The target is the bacterial pyrroloquinoline quinone biosynthesis peptide chaperone PqqD.

Target sequence: MEISPVPNDGAAADPAATPRPTPPAVPPSGHPALSRHVRMRFDRTRERYVLLGPESVIVLNPTGADILGLCDGQRTVSDVAAELQGRYDRVVDDEVATFLARLVANRCVEIDDGP

Starting nanobody (both chains numbered sequentially): QVQLQESGGGLVQAGGSLRLSCAASERTFSTLAMGWFRQAPGREREFLAQISPNGQIIYYAESVKDRTTISRDNAKNTVYLEMNNLNADDTGIYFCAAFKRAYERKASTVDYWGQGTQVTVSS

Here is the predicted structure of the unmutated complex.
Amino acid sequence: MEISPVPNDGAAADPAATPRPTPPAVPPSGHPALSRHVRMRFDRTRERYVLLGPESVIVLNPTGADILGLCDGQRTVSDVAAELQGRYDRVVDDEVATFLARLVANRCVEIDDGP
Amino acid sequence: QVQLQESGGGLVQAGGSLRLSCAASERTFSTLAMGWFRQAPGREREFLAQISPNGQIIYYAESVKDRTTISRDNAKNTVYLEMNNLNADDTGIYFCAAFKRAYERKASTVDYWGQGTQVTVSS
Repeated sequence: MEISPVPNDGAAADPAATPRPTPPAVPPSGHPALSRHVRMRFDRTRERYVLLGPESVIVLNPTGADILGLCDGQRTVSDVAAELQGRYDRVVDDEVATFLARLVANRCVEIDDGP
Repeated sequence: QVQLQESGGGLVQAGGSLRLSCAASERTFSTLAMGWFRQAPGREREFLAQISPNGQIIYYAESVKDRTTISRDNAKNTVYLEMNNLNADDTGIYFCAAFKRAYERKASTVDYWGQGTQVTVSS
């Protein structure tokens, strides 16, 4: 199963091929981090970054790997989007939020409001 | 101040492997992302690998991702680098690096540097 924040031209971005219900919104002030049983690793066979959960493997495109690389539990969702906006030279707030919401629904990401 | 000390460098034959260690003197090591860079003579420091504080997220430079492994042991305040199938282009000084925030994997975003260890690949 592959979850992508932004459809790529010619990529295996299943969300673009099959419409999915919008997950519940994530708070912009929340602090996303990988759930403690989830790891992000480079899979040499797939030549892609993947999320490895206890019962699942999620294949990431480069944008998804970039988003999750910023999810250090100290950055807010807004911080993640702002840093990627500078990198991609476009607004990505909705794409980041939608991607993270899907990963929360799949129990791969937890969002902490912090102190 | 975080003090970082690399070990494991030296002379390696082409086709061989390197295994580097970096010991940290910082009690908050587990809150730092750790990484490895290298510097060939006359060149800028090149990013190789980064591992998040709790080890959940690992990144590699595109040029070495197929033959490089980074790992950490937070109980020992140590980060490791293994790189296989070495060639002459891998010769250089290898630096341990610590990041308060893991994002841009560039030398300019490193918060603390080790002293470096020389790796020389003979043909």

All structures and binding outcomes here are computer predictions, not measurements.

Round 1 changes A to S at position 33 and Q to L at position 56, a pair predicted to be severely damaging. A33 has no stable contact, but Q56, in CDR2, lies against target L34 and hydrogen bonds to the backbone of target S35, V38, M40 and R41. Leucine has no amide to offer, which is a plausible cause, although the variant cannot be placed reliably on the target.

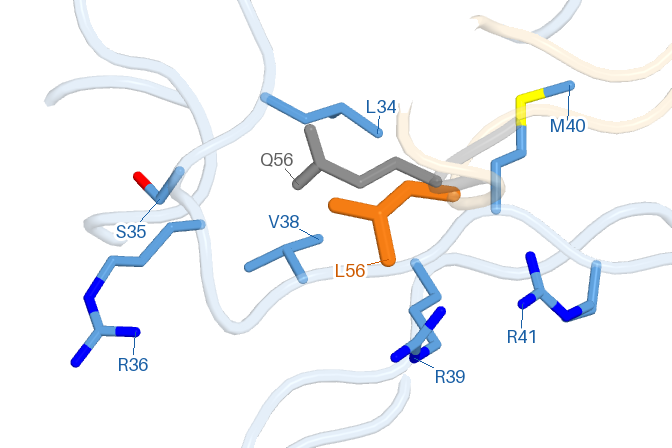
Q56L overlaid on the earlier pose near target L34, S35 and V38, with the old side chain gray, the new one orange and target residues blue. Each close-up shows one of several predicted models, with close polar atoms joined by dashes; the text follows the consensus of the predictions, so the two can differ.

Round 2 tries A to V at position 102 and R to V at position 105, both in CDR3. The predicted effect is very damaging. The originals provide a backbone hydrogen bond to target R75 and a positive charge near target R87, respectively. Removing that like charge might seem helpful, but with no dependable model of the complex, the loss goes unexplained.

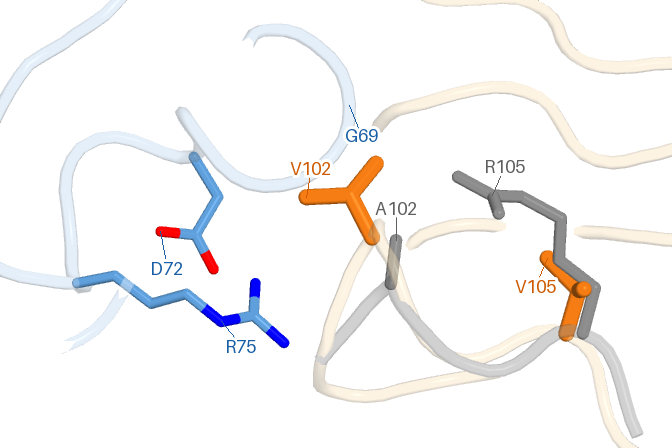
A102V and R105V overlaid on the earlier pose, with target G69, D72 and R75.

Round 3, again on the starting design, is R to N at position 101 with R to Y at position 105, and is predicted to be damaging. These arginines sit near target R75 and R87, so neutral replacements should ease repulsion. Instead the binding mode becomes uncertain, suggesting that nearby like charges are not reason enough to replace them.

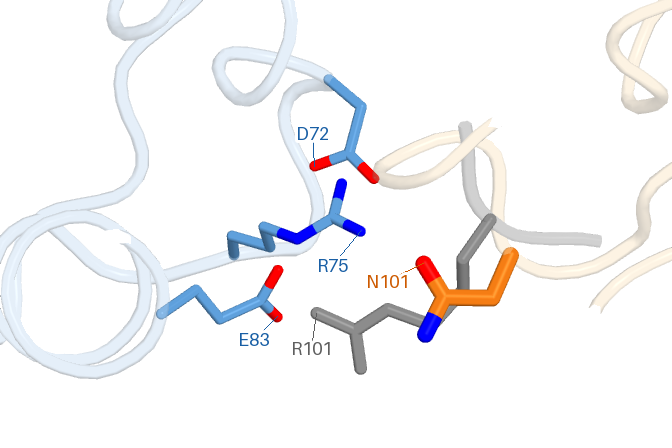
R101N overlaid on the earlier pose, near target D72, R75 and E83.

In round 4, I to E at position 58 and A to Y at position 102 are predicted to be strongly advantageous. Like the isoleucine, E58 pairs its backbone with target M40 and rests against target R41, but it also forms a salt bridge with that arginine. Y102 loses the backbone bond to target R75 and only grazes the surface. Elsewhere, binder Q56 and R105 gain hydrogen bonds to the backbone of target R36 and G69, while binder Y103 leaves target L70. The salt bridge is the likeliest source of the gain, and this pair becomes the current lead.

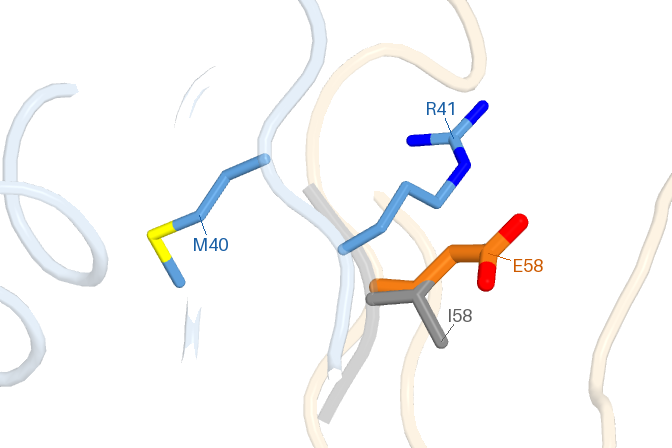
I58E beside target M40 and R41.

Round 5 changes K to H at position 100 and R to Q at position 101, which is predicted to be highly damaging. Both originals merely brush target Q74, and the variant has no trustworthy pose. Such light contacts do not explain the drop; the residues may matter for loop shape or overall charge.

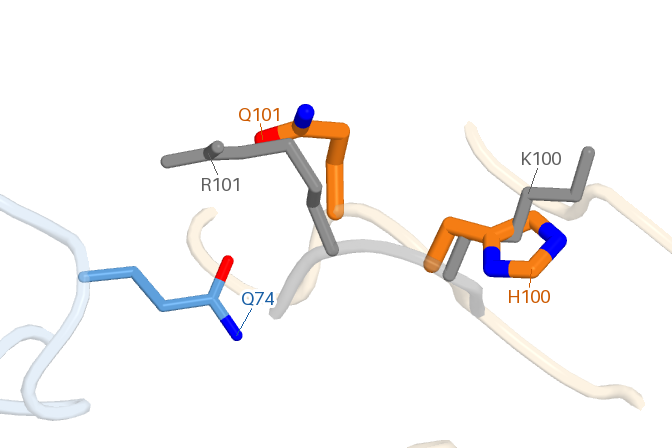
K100H and R101Q overlaid on the earlier pose, near target Q74.

Round 6 pairs E to L at position 58 with R to Y at position 101, and the prediction is again severely damaging. Leucine cannot form the salt bridge to target R41, and tyrosine removes a CDR3 charge near target Q74. Either could contribute, and the model settles on no clear arrangement.

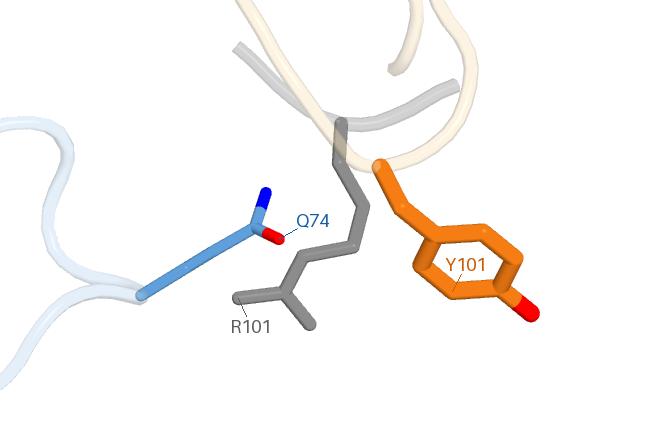
R101Y overlaid on the earlier pose, next to target Q74.

Round 7 brings I to L at position 57 and R to G at position 101, predicted to be very damaging. L57 touches target L34 and M40 just as isoleucine does, and G101 remains at the fringe of target Q74. Binder Y59 does lose its packing on target Y49, but the contacts otherwise say little about so large a decline.

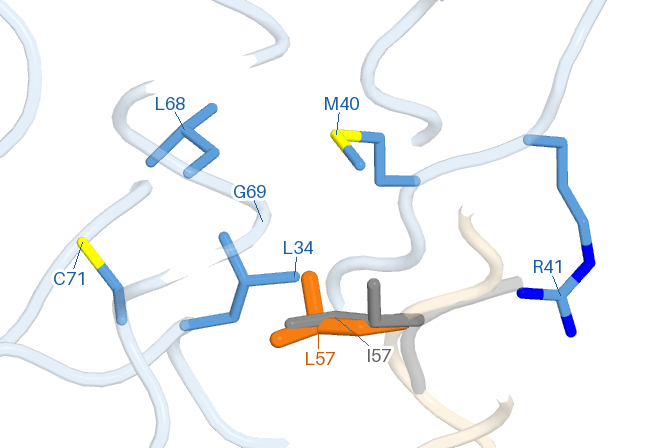
I57L among target L34, M40, L68 and G69.

For round 8, Q to Y at position 56 and Y to M at position 103 are predicted to be damaging. Y56 adds packing against target R36 and R39 but gives up the hydrogen bonds to the backbone of target S35 and V38. M103 loses a backbone bond to target R75 and makes only glancing contact. The extra packing apparently fails to repay the lost polar contacts.

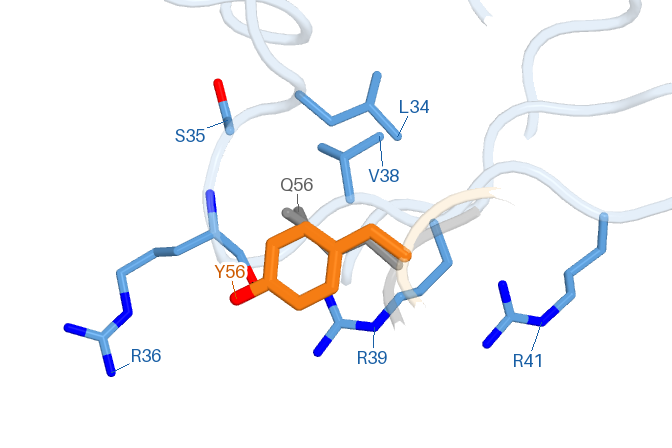
Q56Y with target S35, R36, V38 and R39.

Round 9 makes G to E at position 55 and E to W at position 58, a combination predicted to be heavily damaging. Both original residues engage target R41, G55 through a backbone hydrogen bond and E58 through its charge. No reliable complex emerges. Moving the acid evidently does not compensate here, perhaps because the turn needs glycine or the tryptophan crowds the site.

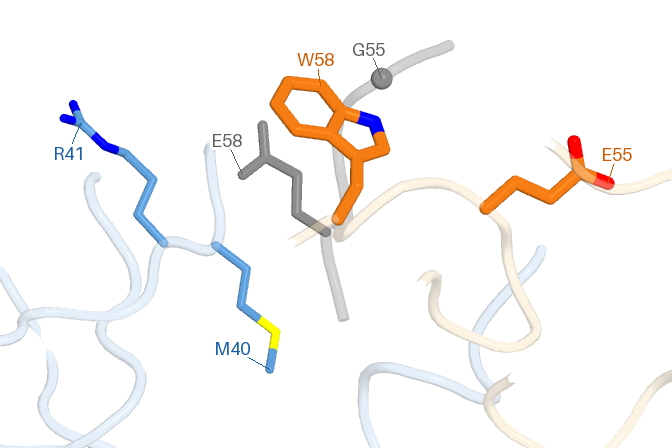
G55E and E58W near target M40 and R41.

Round 10 changes Y to A at position 102 and E to H at position 104, and is predicted to be advantageous. The restored alanine touches the target lightly, much as tyrosine does. E104 sits near the like-charged target E83, whereas histidine skims target R75 and E83 without that repulsion, which may account for the gain. This is now the current lead, differing from the start only by E58 and H104.

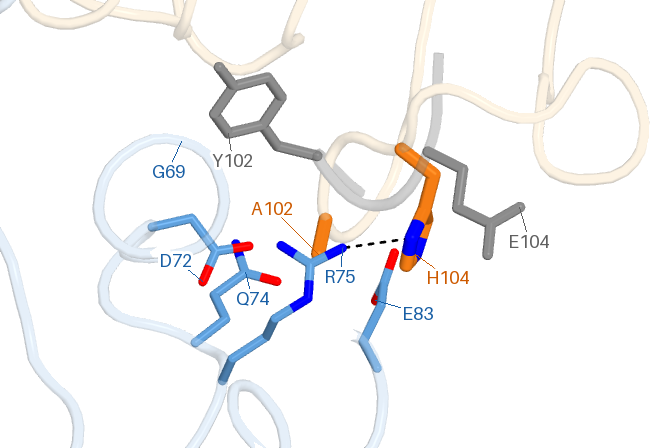
Y102A and E104H near target D72, R75 and E83.

In round 11, Y to D at position 59 plus R to K at position 101 is predicted to be damaging. Y59 lies against target Y49 and hydrogen bonds to target D66. Aspartate makes a hydrogen bond to Y49 instead, giving up the ring packing and the D66 bond. K101 keeps its charge and stays peripheral, so position 59 is the more visible suspect.

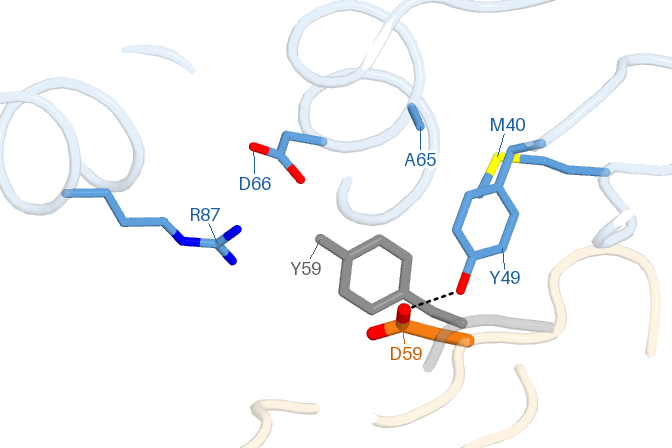
Y59D with target M40, Y49, A65 and D66.

Round 12 tests Q to G at position 56 and H to E at position 104, with a severely damaging predicted result. G56 keeps the backbone bonds to target M40 and R41 but loses the contacts with target L34, S35, R36 and V38. E104 returns an acid to the neighborhood of target E83. The backbone bonds at 56 appear insufficient, though the reversal at 104 may share the blame.

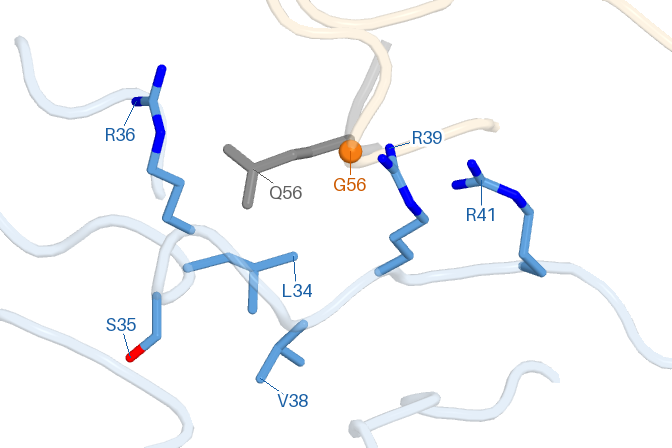
Q56G beside target L34, S35, R36 and V38.

Round 13 combines Y to F at position 59 with Y to Q at position 103 and is predicted to be very damaging. F59 nestles against target M40, Y49, A65 and G69 but lacks the hydroxyl to bond with target D66. Q103 gives up the tyrosine's packing on target G69 and D72 and its backbone bond to target R75. Binder Q56 also loses its bond to target R36, so there are several possible causes.

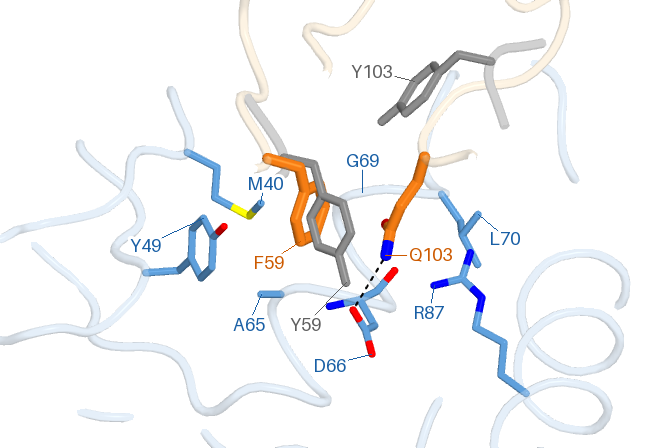
Y59F and Y103Q with target Y49, A65, D66 and G69.

Round 14, A to D at position 102 and H to R at position 104, is predicted to be damaging. D102 gains a salt bridge to target R75, and binder Y103 now leans on that arginine, but the new acid also presses against target D72. R104 brings a positive charge to the edge of R75. On a patch of mixed charge, repulsion may outweigh a new salt bridge.

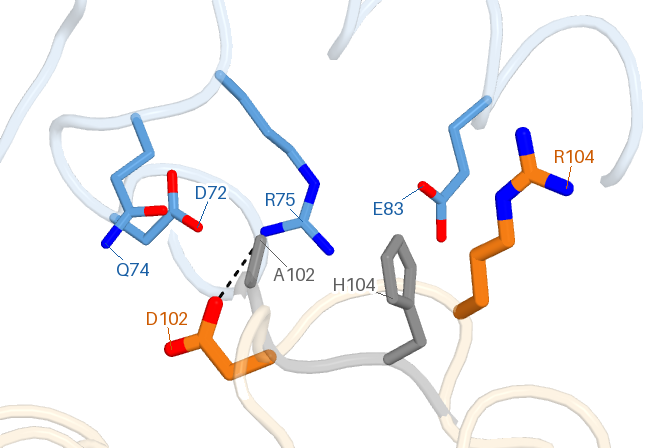
A102D and H104R near target D72, R75 and E83.

Round 15 changes Q to W at position 56 and Y to Q at position 103, and the pair is predicted to be highly damaging. The tryptophan covers target L34, R36 and R39 but has none of glutamine's bonds to the backbone of target S35, R36 and V38. Q103 again loses the tyrosine's contacts. As with Y56, aromatic bulk looks like a poor trade for the amide.

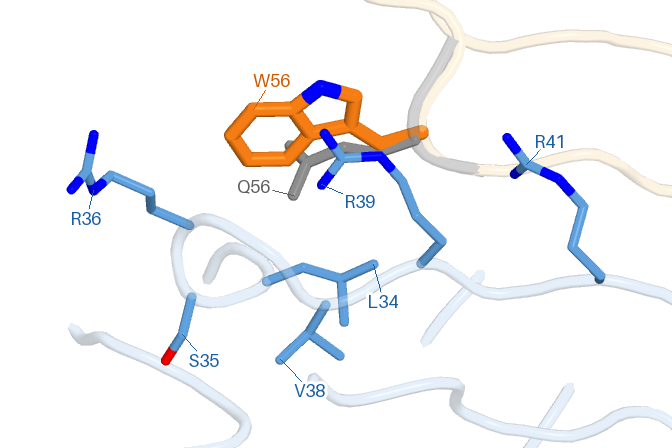
W replacing Q56, among target L34, S35, R36, V38 and R39.

Round 16 introduces I to Y at position 57 and Y to G at position 103, together predicted to be advantageous. Where I57 touches only target L34, Y57 packs against target M40, L68 and G69 and hydrogen bonds to the backbone of target A65. G103 sheds the ring's contacts but forms backbone hydrogen bonds with target G69 and R87, perhaps because the loop can approach more closely. Binder R101 now rests on target R75 and binder R105 forms a salt bridge with target D66, while the bonds from binder Q56 to target R36 and binder Y59 to target D66 disappear. Neither substitution can be credited alone, and both enter the current lead.

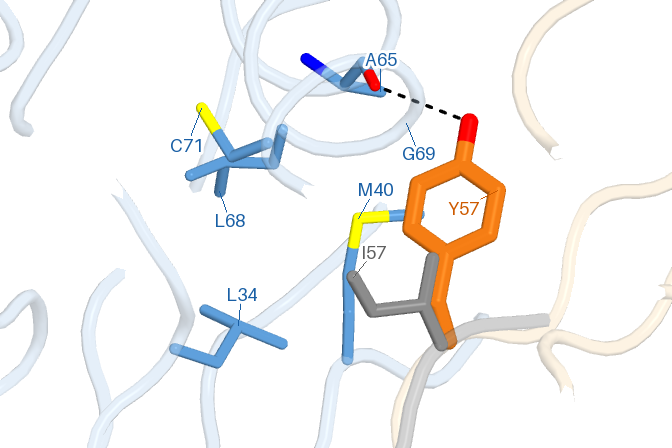
I57Y with target M40, A65, L68 and G69.

Round 17 changes Y to V at position 57 and E to L at position 58, which is predicted to be severely damaging. Valine lacks the reach and hydroxyl that tyrosine uses around target A65 and L68, and leucine forfeits the charge pairing with target R41. No pose is well supported, so those losses are inferred.

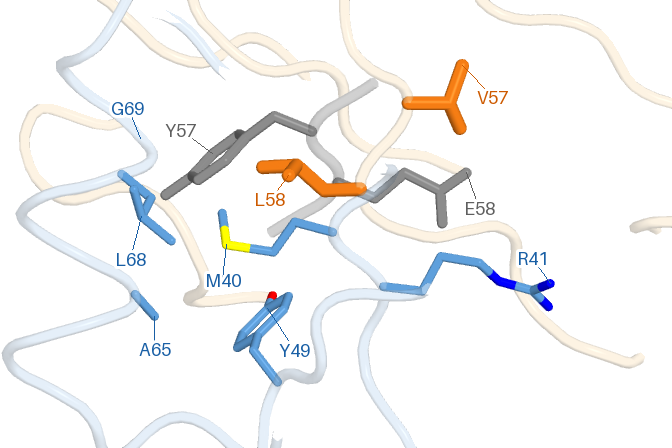
Y57V and E58L overlaid on the earlier pose, with target M40, R41, A65 and L68.

The best design overall comes from round 16 and is predicted to bind far better than the start. It carries I to Y at position 57, I to E at 58, Y to G at 103 and E to H at 104.

Final sequence: QVQLQESGGGLVQAGGSLRLSCAASERTFSTLAMGWFRQAPGREREFLAQISPNGQYEYYAESVKDRTTISRDNAKNTVYLEMNNLNADDTGIYFCAAFKRAGHRKASTVDYWGQGTQVTVSS

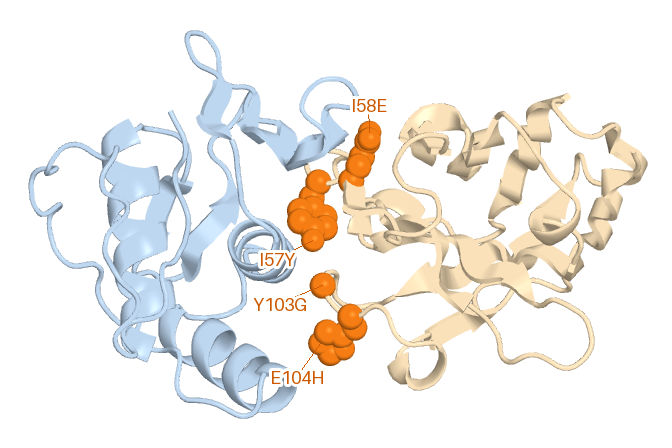
The final complex, with the target pale blue, the binder pale orange and the side chains that differ from the start as orange spheres.

The predictions favor a binder whose CDR2 pairs its backbone with the target strand at M40 and R41. They favor glycine at 55, glutamine at 56 to reach the backbone of target S35 and V38, tyrosine at 57 against target M40, L68 and G69, glutamate at 58 opposite target R41, and tyrosine at 59 against target Y49 and A65. The framework extends this surface, with binder Y60 and K65 on target F42 and binder D66, T68 and T69 bonding to target R44, though these positions are untested.

In CDR3, the modelled preference is for small residues at 102 and 103, and for histidine at 104, which in the final complex hydrogen bonds to target R75 and E83. Arginines at 101 and 105 end up in salt bridges with target D72 and D66, despite the like charges nearby.

The predictions argue against trading Q56 or E58 for hydrophobic bulk, putting acids next to target D72 or E83, and replacing R101 because it looks peripheral. Every substitution comes with a partner, so these preferences are firmer for combinations than for any single position.